# A nanobody against a Parcubacteria aromatic ring hydroxylase

The target was an aromatic ring hydroxylase from the Parcubacteria group, possibly a single domain of it: METDTIITQLQTVKDPEIGLDVYSLGLIYEIKPDGEAVSLTITYTTPFCPYGEQMKEDIREAVKQAGASPVEIEVTFDPPWQPPSDLRELLGV

The starting binder was a nanobody (VHH): QVQLVESGGGLVQAGDSLRLSCAASGRTDNLEKVGWFRQAPGKERERVASIDLYDGSIDYADSVKGRFTISRDNAKRTLYLQMNTLKPEDTAVYYCAATDILLLSYWGQGTQVTVSS

Here is the predicted structure of the unmutated complex.
Amino acid sequence: METDTIITQLQTVKDPEIGLDVYSLGLIYEIKPDGEAVSLTITYTTPFCPYGEQMKEDIREAVKQAGASPVEIEVTFDPPWQPPSDLRELLGV
Amino acid sequence: QVQLVESGGGLVQAGDSLRLSCAASGRTDNLEKVGWFRQAPGKERERVASIDLYDGSIDYADSVKGRFTISRDNAKRTLYLQMNTLKPEDTAVYYCAATDILLLSYWGQGTQVTVSS
Repeated sequence: METDTIITQLQTVKDPEIGLDVYSLGLIYEIKPDGEAVSLTITYTTPFCPYGEQMKEDIREAVKQAGASPVEIEVTFDPPWQPPSDLRELLGV
Repeated sequence: QVQLVESGGGLVQAGDSLRLSCAASGRTDNLEKVGWFRQAPGKERERVASIDLYDGSIDYADSVKGRFTISRDNAKRTLYLQMNTLKPEDTAVYYCAATDILLLSYWGQGTQVTVSS
């Protein structure tokens, strides 16, 4: 399974608080394709995120749309997410 | 930057109480949310309790409601978790966490709580 196909689908899933897609935000720490199976390691912008479970399921469905079966997702906070440098500039910090 | 240090973990028996502390240092005036998380072996880290520092609202995981109480001492920059009526399924490493207004998150190193039957 081509990683670029997976990334294209991940770019359709947006963080509802920030309005950018989960891939551009750096929420996808690892993509491990193995045949048709795909394993992901993901994070959230904050551990207190109320939308986390919905985003996880939206990510699962997007990766299935790329042709993956099965899809395994692990959520981690190690390391903690850091905003990409251009996002920090837009937030006025 | 913010540093968080947990203490108060230990080995207790089912039904016992334990109080965890989380000392915060550094630039704590910009914190937006604080809380406690826990991670049992082989499981994902889960939220236990949190405080929204803007409006003071408190949220608990269903599994701990009525047994655990989160509180804060602003003068000491310390977050507490009072854990009553402990059960073996409460066994986990407990982490203090905070997020500031710039979306940066901070974690402590964790403190082990073990509840034996």

Numbering is sequential along each chain and follows no antibody scheme. All structures and outcomes here are model predictions, and experiments might show something different.

The site centred on a target loop containing Thr46, Pro47 and Phe48. Binder Lys33 (CDR1), Ser50 (CDR2), Thr99 (CDR3) and Phe37 (framework) surrounded target Phe48. Phe37 also met target Pro47, while framework Trp107 covered target Pro47, Phe77 and Pro80. In CDR3, Leu102 lay against target Val93 and Leu103 against target Trp81. Framework Glu44 formed a salt bridge with target Lys56 and rested on target Val75.

Each trial made replacements in the parent sequence, the best binder up to that point, and was judged against it. Replacements were carried forward only where stated.

## Trial 1: Phe34, Met104 and Leu105

The binder received phenylalanine in place of Val34 (CDR1), methionine in place of Leu104 and leucine in place of Ser105 (both CDR3). The old residues had only grazed the target: Val34 at Phe48, Leu104 at Pro83 and Arg88, and Ser105 at Thr45, Thr46, Pro47 and Pro80.

Predicted binding was greatly reduced, and no reliable complex emerged. Light contact need not mean spare room, so the larger side chains may have caused crowding.

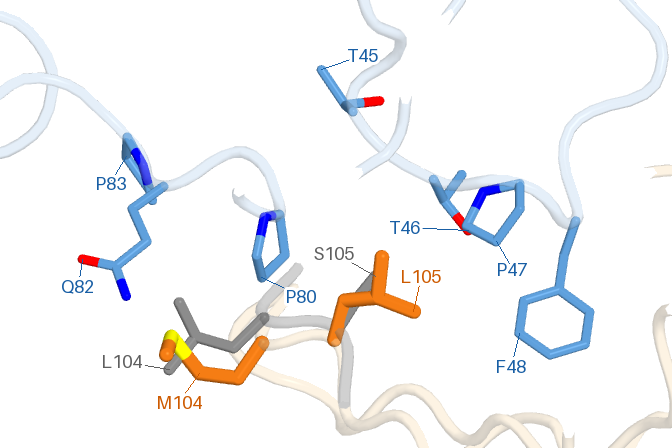
Binder Ser105 to leucine and Leu104 to methionine near target Pro47, Pro80 and Pro83, with old side chains gray, new ones orange and target residues blue. Dashes in these pictures mark polar contacts in a single prediction; the discussion ignores those that don't recur across predictions.

## Trial 2: Phe35, Ala50 and Glu105

This trial put phenylalanine in place of Gly35 (CDR1), alanine in place of Ser50 and glutamate in place of Ser105. Gly35 had brushed target Phe48, Ser50 had pressed against it, and Ser105 had skimmed target Pro47 and its neighbours.

The modelled interaction got much weaker, leaving the binder's position uncertain. Added bulk at 35 or a charge beside target prolines could have been responsible.

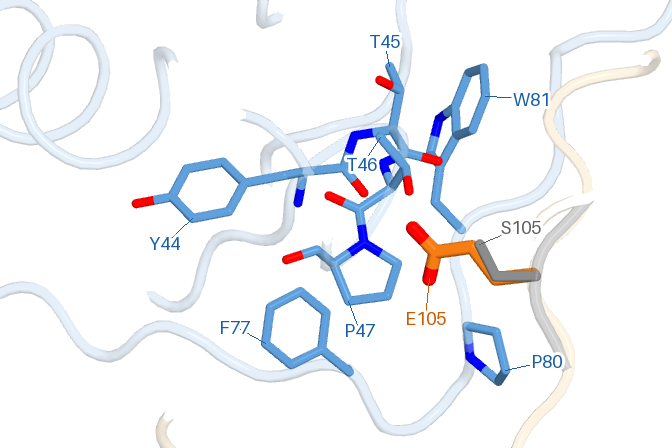
Ser105 to glutamate near target Thr45, Pro47 and Pro80, laid onto the parent's pose.

## Trial 3: Asp30, Gly54 and Ala99

Aspartate went in place of Asn30 (CDR1), glycine in place of Tyr54 (CDR2) and alanine in place of Thr99. Only Thr99 had steady contacts, hydrogen bonding to target Thr46 and packing against both Thr46 and Phe48.

Predicted binding was essentially unchanged, and the parent stayed. Ala99 kept target Phe48 but lost Thr46, while Asp30 and Gly54 made no lasting contact. The hydrogen bond therefore seemed dispensable.

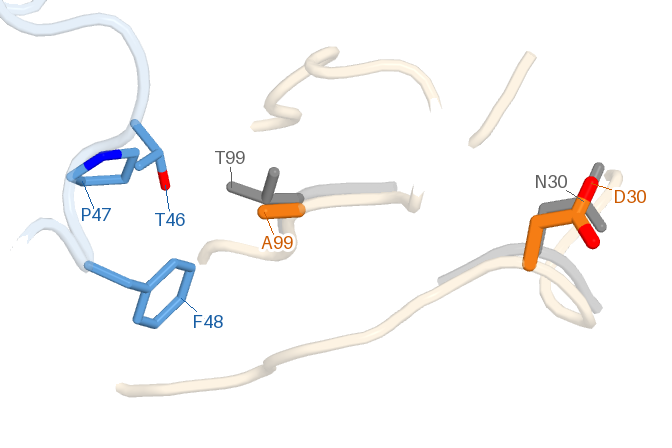
Thr99 to alanine and Asn30 to aspartate, with target Thr46, Pro47 and Phe48.

## Trial 4: Trp99, Val102 and His103

CDR3 took tryptophan in place of Thr99, valine in place of Leu102 and histidine in place of Leu103. These had contacted target Thr46 and Phe48, Val93, and Trp81, respectively.

The set was predicted to be very harmful and gave no dependable structure. Tryptophan may have been too large, or the loss of both leucines may have eroded nonpolar packing.

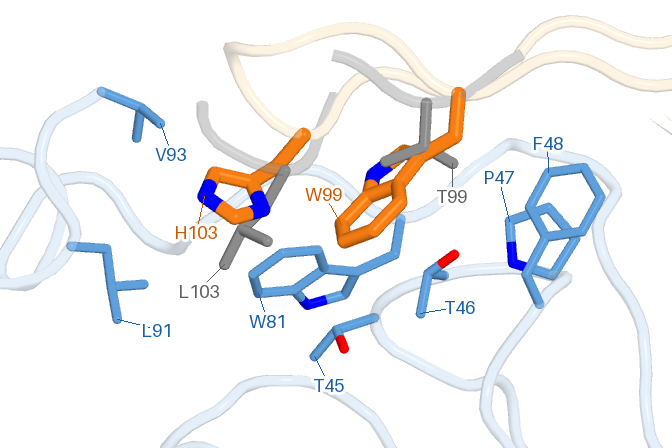
Thr99 to tryptophan and Leu103 to histidine near target Thr46, Phe48 and Trp81.

## Trial 5: Leu97, Phe98 and Phe102

The replacements were leucine in place of Ala97, phenylalanine in place of Ala98 and phenylalanine in place of Leu102. Both CDR3 alanines had lightly touched target Phe48, and Leu102 had met target Val93.

They were predicted to destabilize the complex severely, with no clear placement of the binder. The base of CDR3 perhaps lacked room for the extra volume.

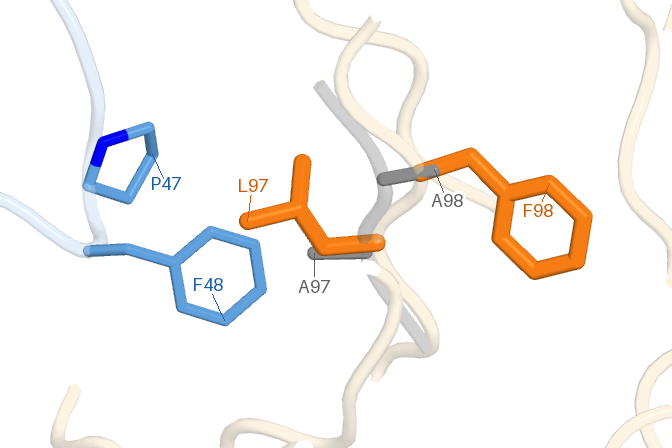
Ala97 to leucine and Ala98 to phenylalanine beside target Pro47 and Phe48.

## Trial 6: Phe33, Ile50 and Val105

Here phenylalanine stood in place of Lys33, isoleucine in place of Ser50 and valine in place of Ser105. Lys33 and Ser50 had flanked target Phe48, and Ser105 had grazed the loop just before it.

Predicted binding was sharply reduced, and the pose became unreliable. Hydrophobic groups often suit an aromatic partner, but these rigid or branched shapes may have fitted poorly.

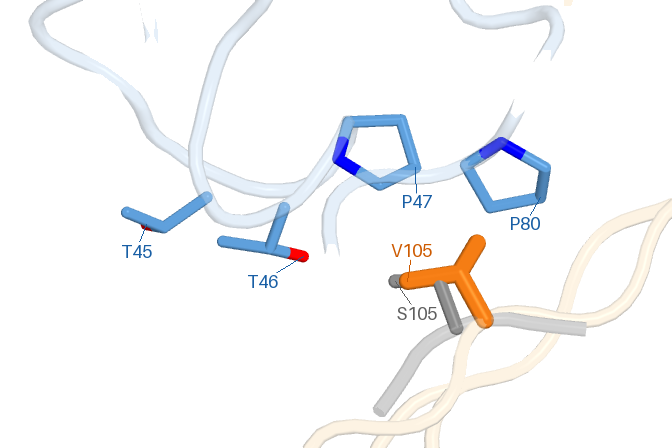
Ser105 to valine near target Thr45, Thr46, Pro47 and Pro80.

## Trial 7: Gln35, Val50 and Val99

The variant had glutamine in place of Gly35, valine in place of Ser50 and valine in place of Thr99. All had bordered target Phe48, and Thr99 also bonded to target Thr46.

The modelled interaction became far weaker, without a trustworthy pose. Since trial 3 had tolerated losing the Thr99 hydroxyl, crowding at 35 or 50 seemed likelier than the missing bond.

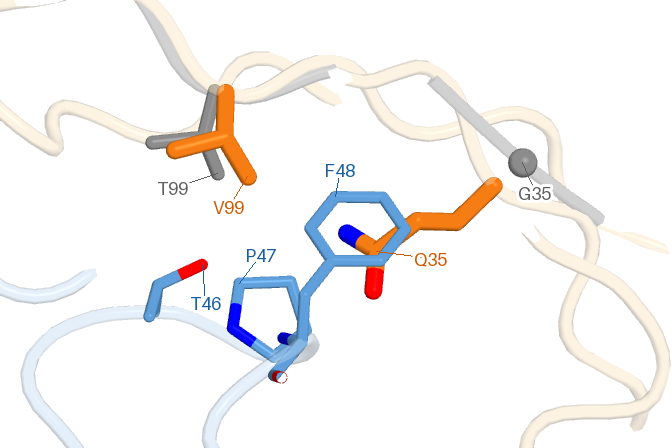
Thr99 to valine and Gly35 to glutamine near target Thr46 and Phe48, laid onto the parent's pose.

## Trial 8: Pro97, Ile102 and Arg105

Proline was put in place of Ala97, isoleucine in place of Leu102 and arginine in place of Ser105. Leu102 had rested on target Val93, while Ala97 and Ser105 had skirted the target's Pro47–Phe48 loop.

This combination was predicted to be highly harmful, and its binding mode was unresolved. Proline may have distorted the strand entering CDR3, or arginine may have been too long.

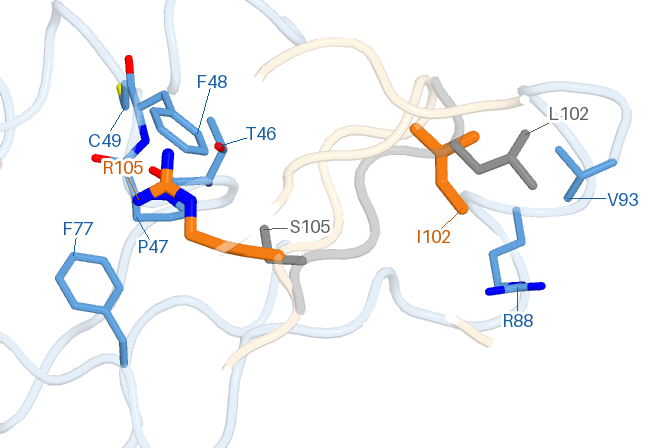
Leu102 to isoleucine and Ser105 to arginine near target Pro47, Arg88 and Val93, laid onto the parent's pose.

## Trial 9: Gln33, Tyr98 and His103

This trial used glutamine in place of Lys33, tyrosine in place of Ala98 and histidine in place of Leu103. Lys33 had lain against target Phe48, Ala98 had brushed it, and Leu103 had packed against target Trp81.

Predicted binding was reduced. Gln33 and Tyr98 met target Phe48 much as before, but His103 only grazed target Thr45 and Trp81. Binder Ser105 gained packing against target Pro47, while Thr99 lost its packing against target Thr46. Poorer nonpolar cover of Trp81 was a plausible cause.

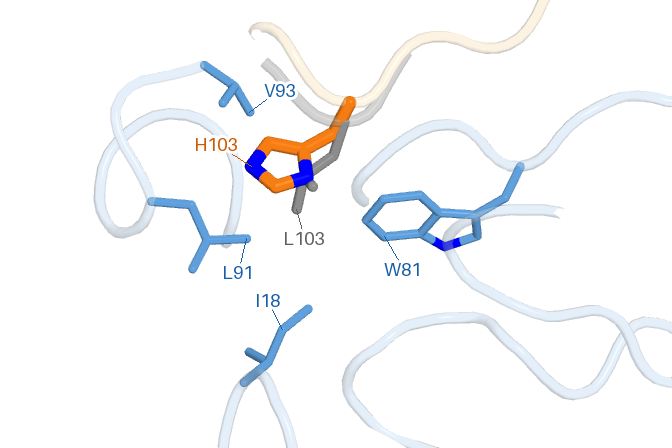
Leu103 to histidine near target Ile18, Trp81, Leu91 and Val93.

## Trial 10: Lys50, Met97 and Ala104

The binder took lysine in place of Ser50, methionine in place of Ala97 and alanine in place of Leu104. Ser50 had contacted target Phe48 firmly and Ala97 faintly, while Leu104 had skimmed target Pro83 and Arg88.

The complex was predicted to be strongly destabilized and could not be modelled with confidence. The long new side chains possibly competed for the space that target Phe48 occupied.

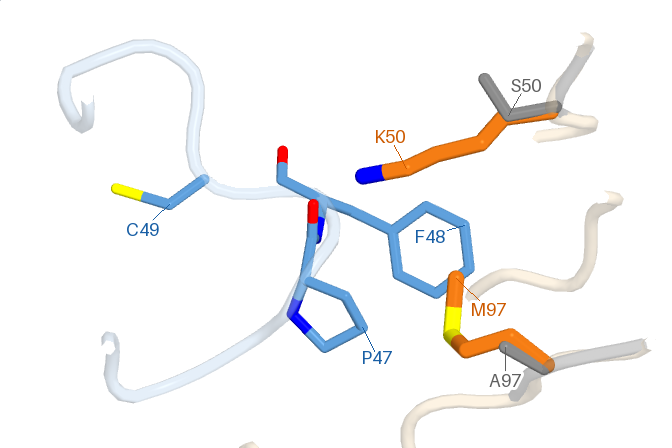
Ser50 to lysine and Ala97 to methionine near target Pro47 and Phe48, laid onto the parent's pose.

## Trial 11: Arg33, Ser35 and Lys103

Arginine came in place of Lys33, serine in place of Gly35 and lysine in place of Leu103. Lys33 had leaned on target Phe48, Gly35 had grazed it, and Leu103 had met target Trp81.

The modelled interaction got much weaker, and no convincing arrangement remained. A charge beside Trp81 may have been costly, and even serine may have overfilled position 35.

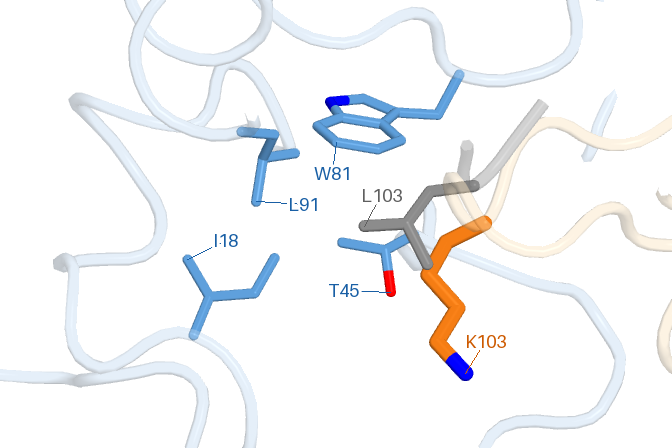
Leu103 to lysine near target Ile18, Trp81 and Leu91, laid onto the parent's pose.

## Trial 12: Leu98, Phe103 and Val105

CDR3 received leucine in place of Ala98, phenylalanine in place of Leu103 and valine in place of Ser105. Leu103 had packed against target Trp81, and the other two had lightly touched the target's Pro47–Phe48 loop.

Predicted binding was heavily reduced, with no dependable pose. Every replacement added nonpolar bulk, suggesting that hydrophobicity alone was not enough.

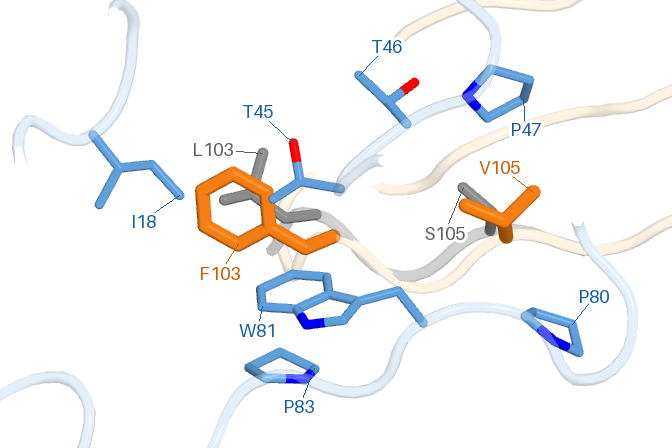
Leu103 to phenylalanine and Ser105 to valine near target Pro47, Pro80 and Trp81.

## Trial 13: Asp35, Thr50 and Tyr102

This variant carried aspartate in place of Gly35, threonine in place of Ser50 and tyrosine in place of Leu102. Gly35 and Ser50 had bordered target Phe48, and Leu102 had covered target Val93.

The changes were predicted to be very harmful and left the binder's placement in doubt. Burying a carboxylate beside Phe48 was one possible penalty.

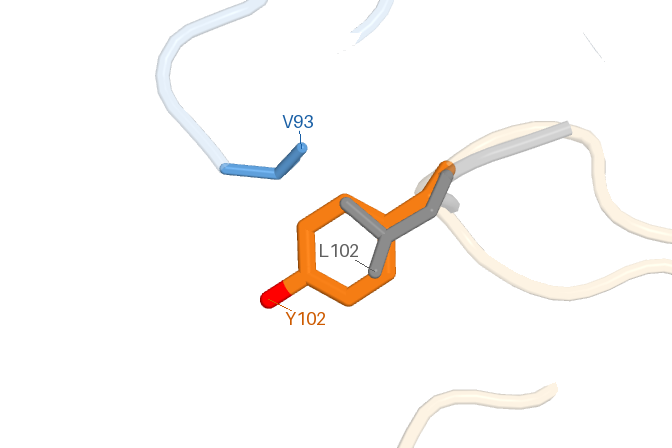
Leu102 to tyrosine beside target Val93, laid onto the parent's pose.

## Trial 14: Leu33, Met98 and Trp99

Leucine went in place of Lys33, methionine in place of Ala98 and tryptophan in place of Thr99. All had touched target Phe48, Ala98 only slightly, and Thr99 had also engaged target Thr46.

The modelled interaction got far weaker and yielded no reliable geometry. As in trial 4, tryptophan may have been oversized, though it was never tested alone.

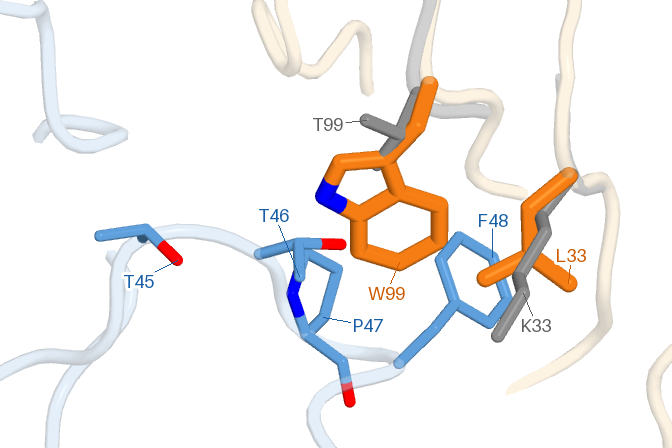
Thr99 to tryptophan and Lys33 to leucine near target Thr46 and Phe48, laid onto the parent's pose.

## Trial 15: Leu54, Asp56 and Met103

The replacements were leucine in place of Tyr54, aspartate in place of Gly56 and methionine in place of Leu103. Neither CDR2 residue had a steady contact, while Leu103 had rested on target Trp81.

Predicted binding was improved, and this variant became the parent sequence. Met103 kept target Trp81, and Leu54 and Asp56 made no lasting contact. Binder Thr99 gave up its hydrogen bond and packing with target Thr46 and gained target Pro47. Flexible methionine may have fitted the tryptophan ring better, but the contacts did not settle which replacement helped.

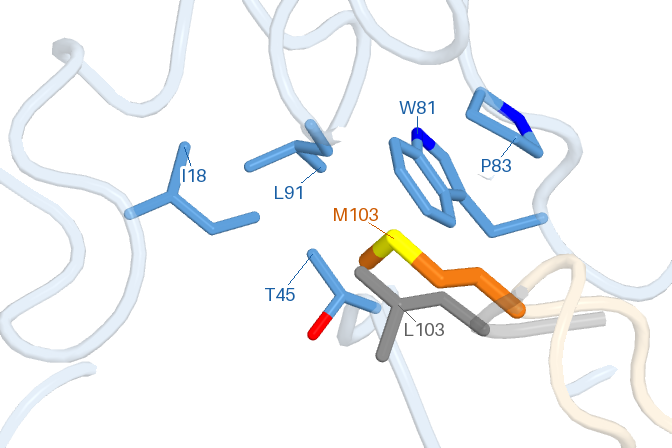
Leu103 to methionine near target Ile18, Trp81 and Leu91.

## Trial 16: Glu33, Ile34 and His99

The binder received glutamate in place of Lys33, isoleucine in place of Val34 and histidine in place of Thr99. Lys33 had packed against target Phe48, Val34 had grazed it, and Thr99 now lay against target Pro47 and Phe48.

The set was predicted to stabilize the complex and was carried forward. Glu33 and Ile34 met target Phe48 as their predecessors had, while His99 packed against target Thr46 and Phe48. Binder Met103 additionally reached target Val93, and Ser105 settled against target Pro47. The histidine ring may have seated CDR3 more snugly, and glutamate may have suited the acid-rich target's Phe48 patch in ways the contacts did not reveal.

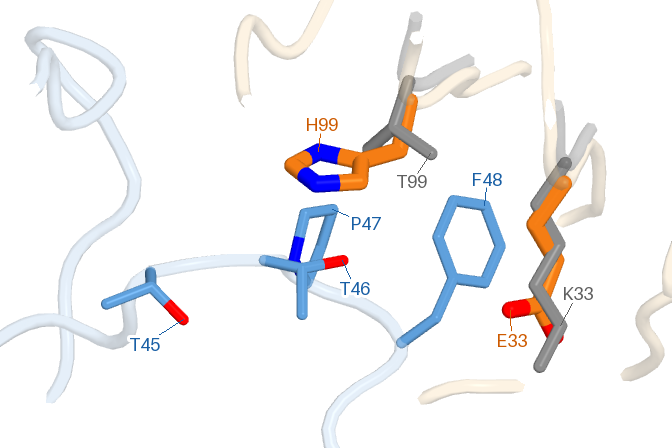
Thr99 to histidine and Lys33 to glutamate near target Thr46, Pro47 and Phe48.

## Trial 17: Asn33, Arg99 and Gly105

This trial put asparagine in place of Glu33, arginine in place of His99 and glycine in place of Ser105. Glu33 had contacted target Phe48, His99 target Thr46 and Phe48, and Ser105 target Pro47.

Predicted binding was greatly reduced. Asn33 and Arg99 kept the old contacts, and Arg99 added a salt bridge to target Glu17. Binder Arg45, Ala97 and Leu102 gained packing against target Phe77, Phe48 and Val93, respectively. However, Gly105 only brushed target Thr45, and binder Met103 lost target Trp81 and Val93. These losses apparently outweighed the gains.

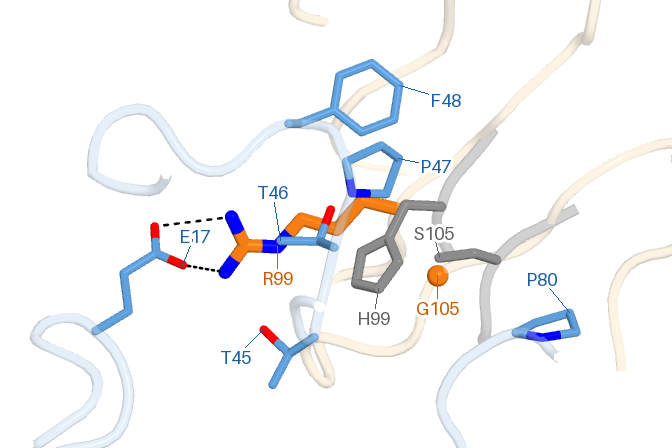
His99 to arginine and Ser105 to glycine near target Glu17, Pro47 and Phe48.

## Trial 18: Met34, Arg35 and Tyr97

Methionine stood in place of Ile34, arginine in place of Gly35 and tyrosine in place of Ala97. Each old residue had made only faint contact with target Phe48.

The trio was predicted to be severely harmful, with no credible pose. Large side chains at 35 and 97 may have blocked the space for Phe48.

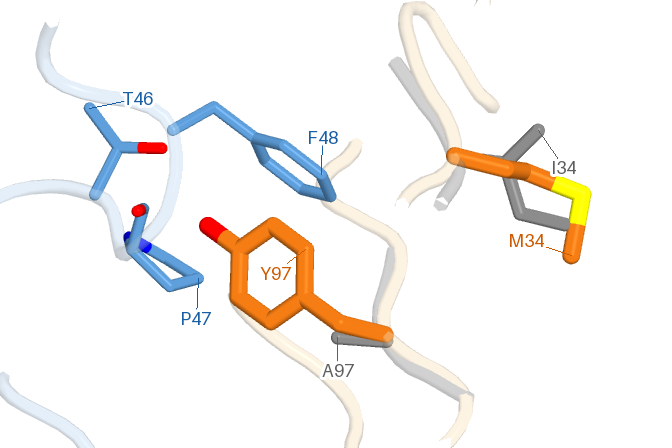
Ala97 to tyrosine and Ile34 to methionine near target Pro47 and Phe48, laid onto the parent's pose.

## Trial 19: Leu35, Arg50 and Gly98

The variant had leucine in place of Gly35, arginine in place of Ser50 and glycine in place of Ala98. Ser50 had pressed against target Phe48, and the others had skimmed it.

The modelled interaction became much weaker, and the binder's position was uncertain. Crowding around Phe48 was again a reasonable inference.

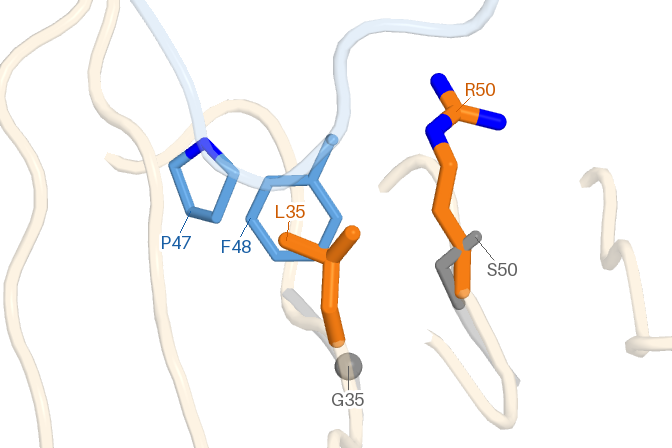
Ser50 to arginine and Gly35 to leucine near target Pro47 and Phe48, laid onto the parent's pose.

## The final design

The best design came from trial 16: QVQLVESGGGLVQAGDSLRLSCAASGRTDNLEEIGWFRQAPGKERERVASIDLLDDSIDYADSVKGRFTISRDNAKRTLYLQMNTLKPEDTAVYYCAAHDILMLSYWGQGTQVTVSS

It carried Glu33, Ile34, Leu54, Asp56, His99 and Met103. Its predicted binding was greatly improved over the start, and its interface was modelled with confidence.

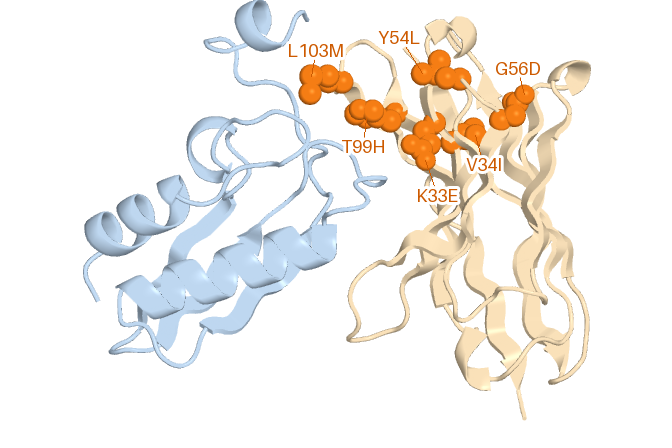
The whole final complex, with the target pale blue, the binder pale orange and side chains that differ from the start as orange spheres.

## What this target wants from a binder

The predictions favored a close fit around target Pro47 and Phe48. Binder Glu33, Phe37, Ser50 and His99 surrounded Phe48, with a medium-sized ring at 99 also reaching target Thr46. Small Ser105 met target Pro47, and flexible, nonpolar Met103 spanned target Trp81, Leu91 and Val93.

In the framework, aromatic Phe37 and Trp107 covered target Pro47, with Trp107 extending to target Phe77 and Pro80. Acidic Glu44 paired with target Lys56, despite lying near the like charge of target Glu53. These three binder positions were never varied.

The predictions favored keeping binder Gly35, Ser50, Ala97, Ala98 and Ser105, since every set that altered one fared worse, even when the new residue was small. They also argued against tryptophan at 99, histidine, lysine or phenylalanine at 103, and trading nonpolar packing for a salt bridge. Because replacements always came in groups, each of these preferences remained an inference.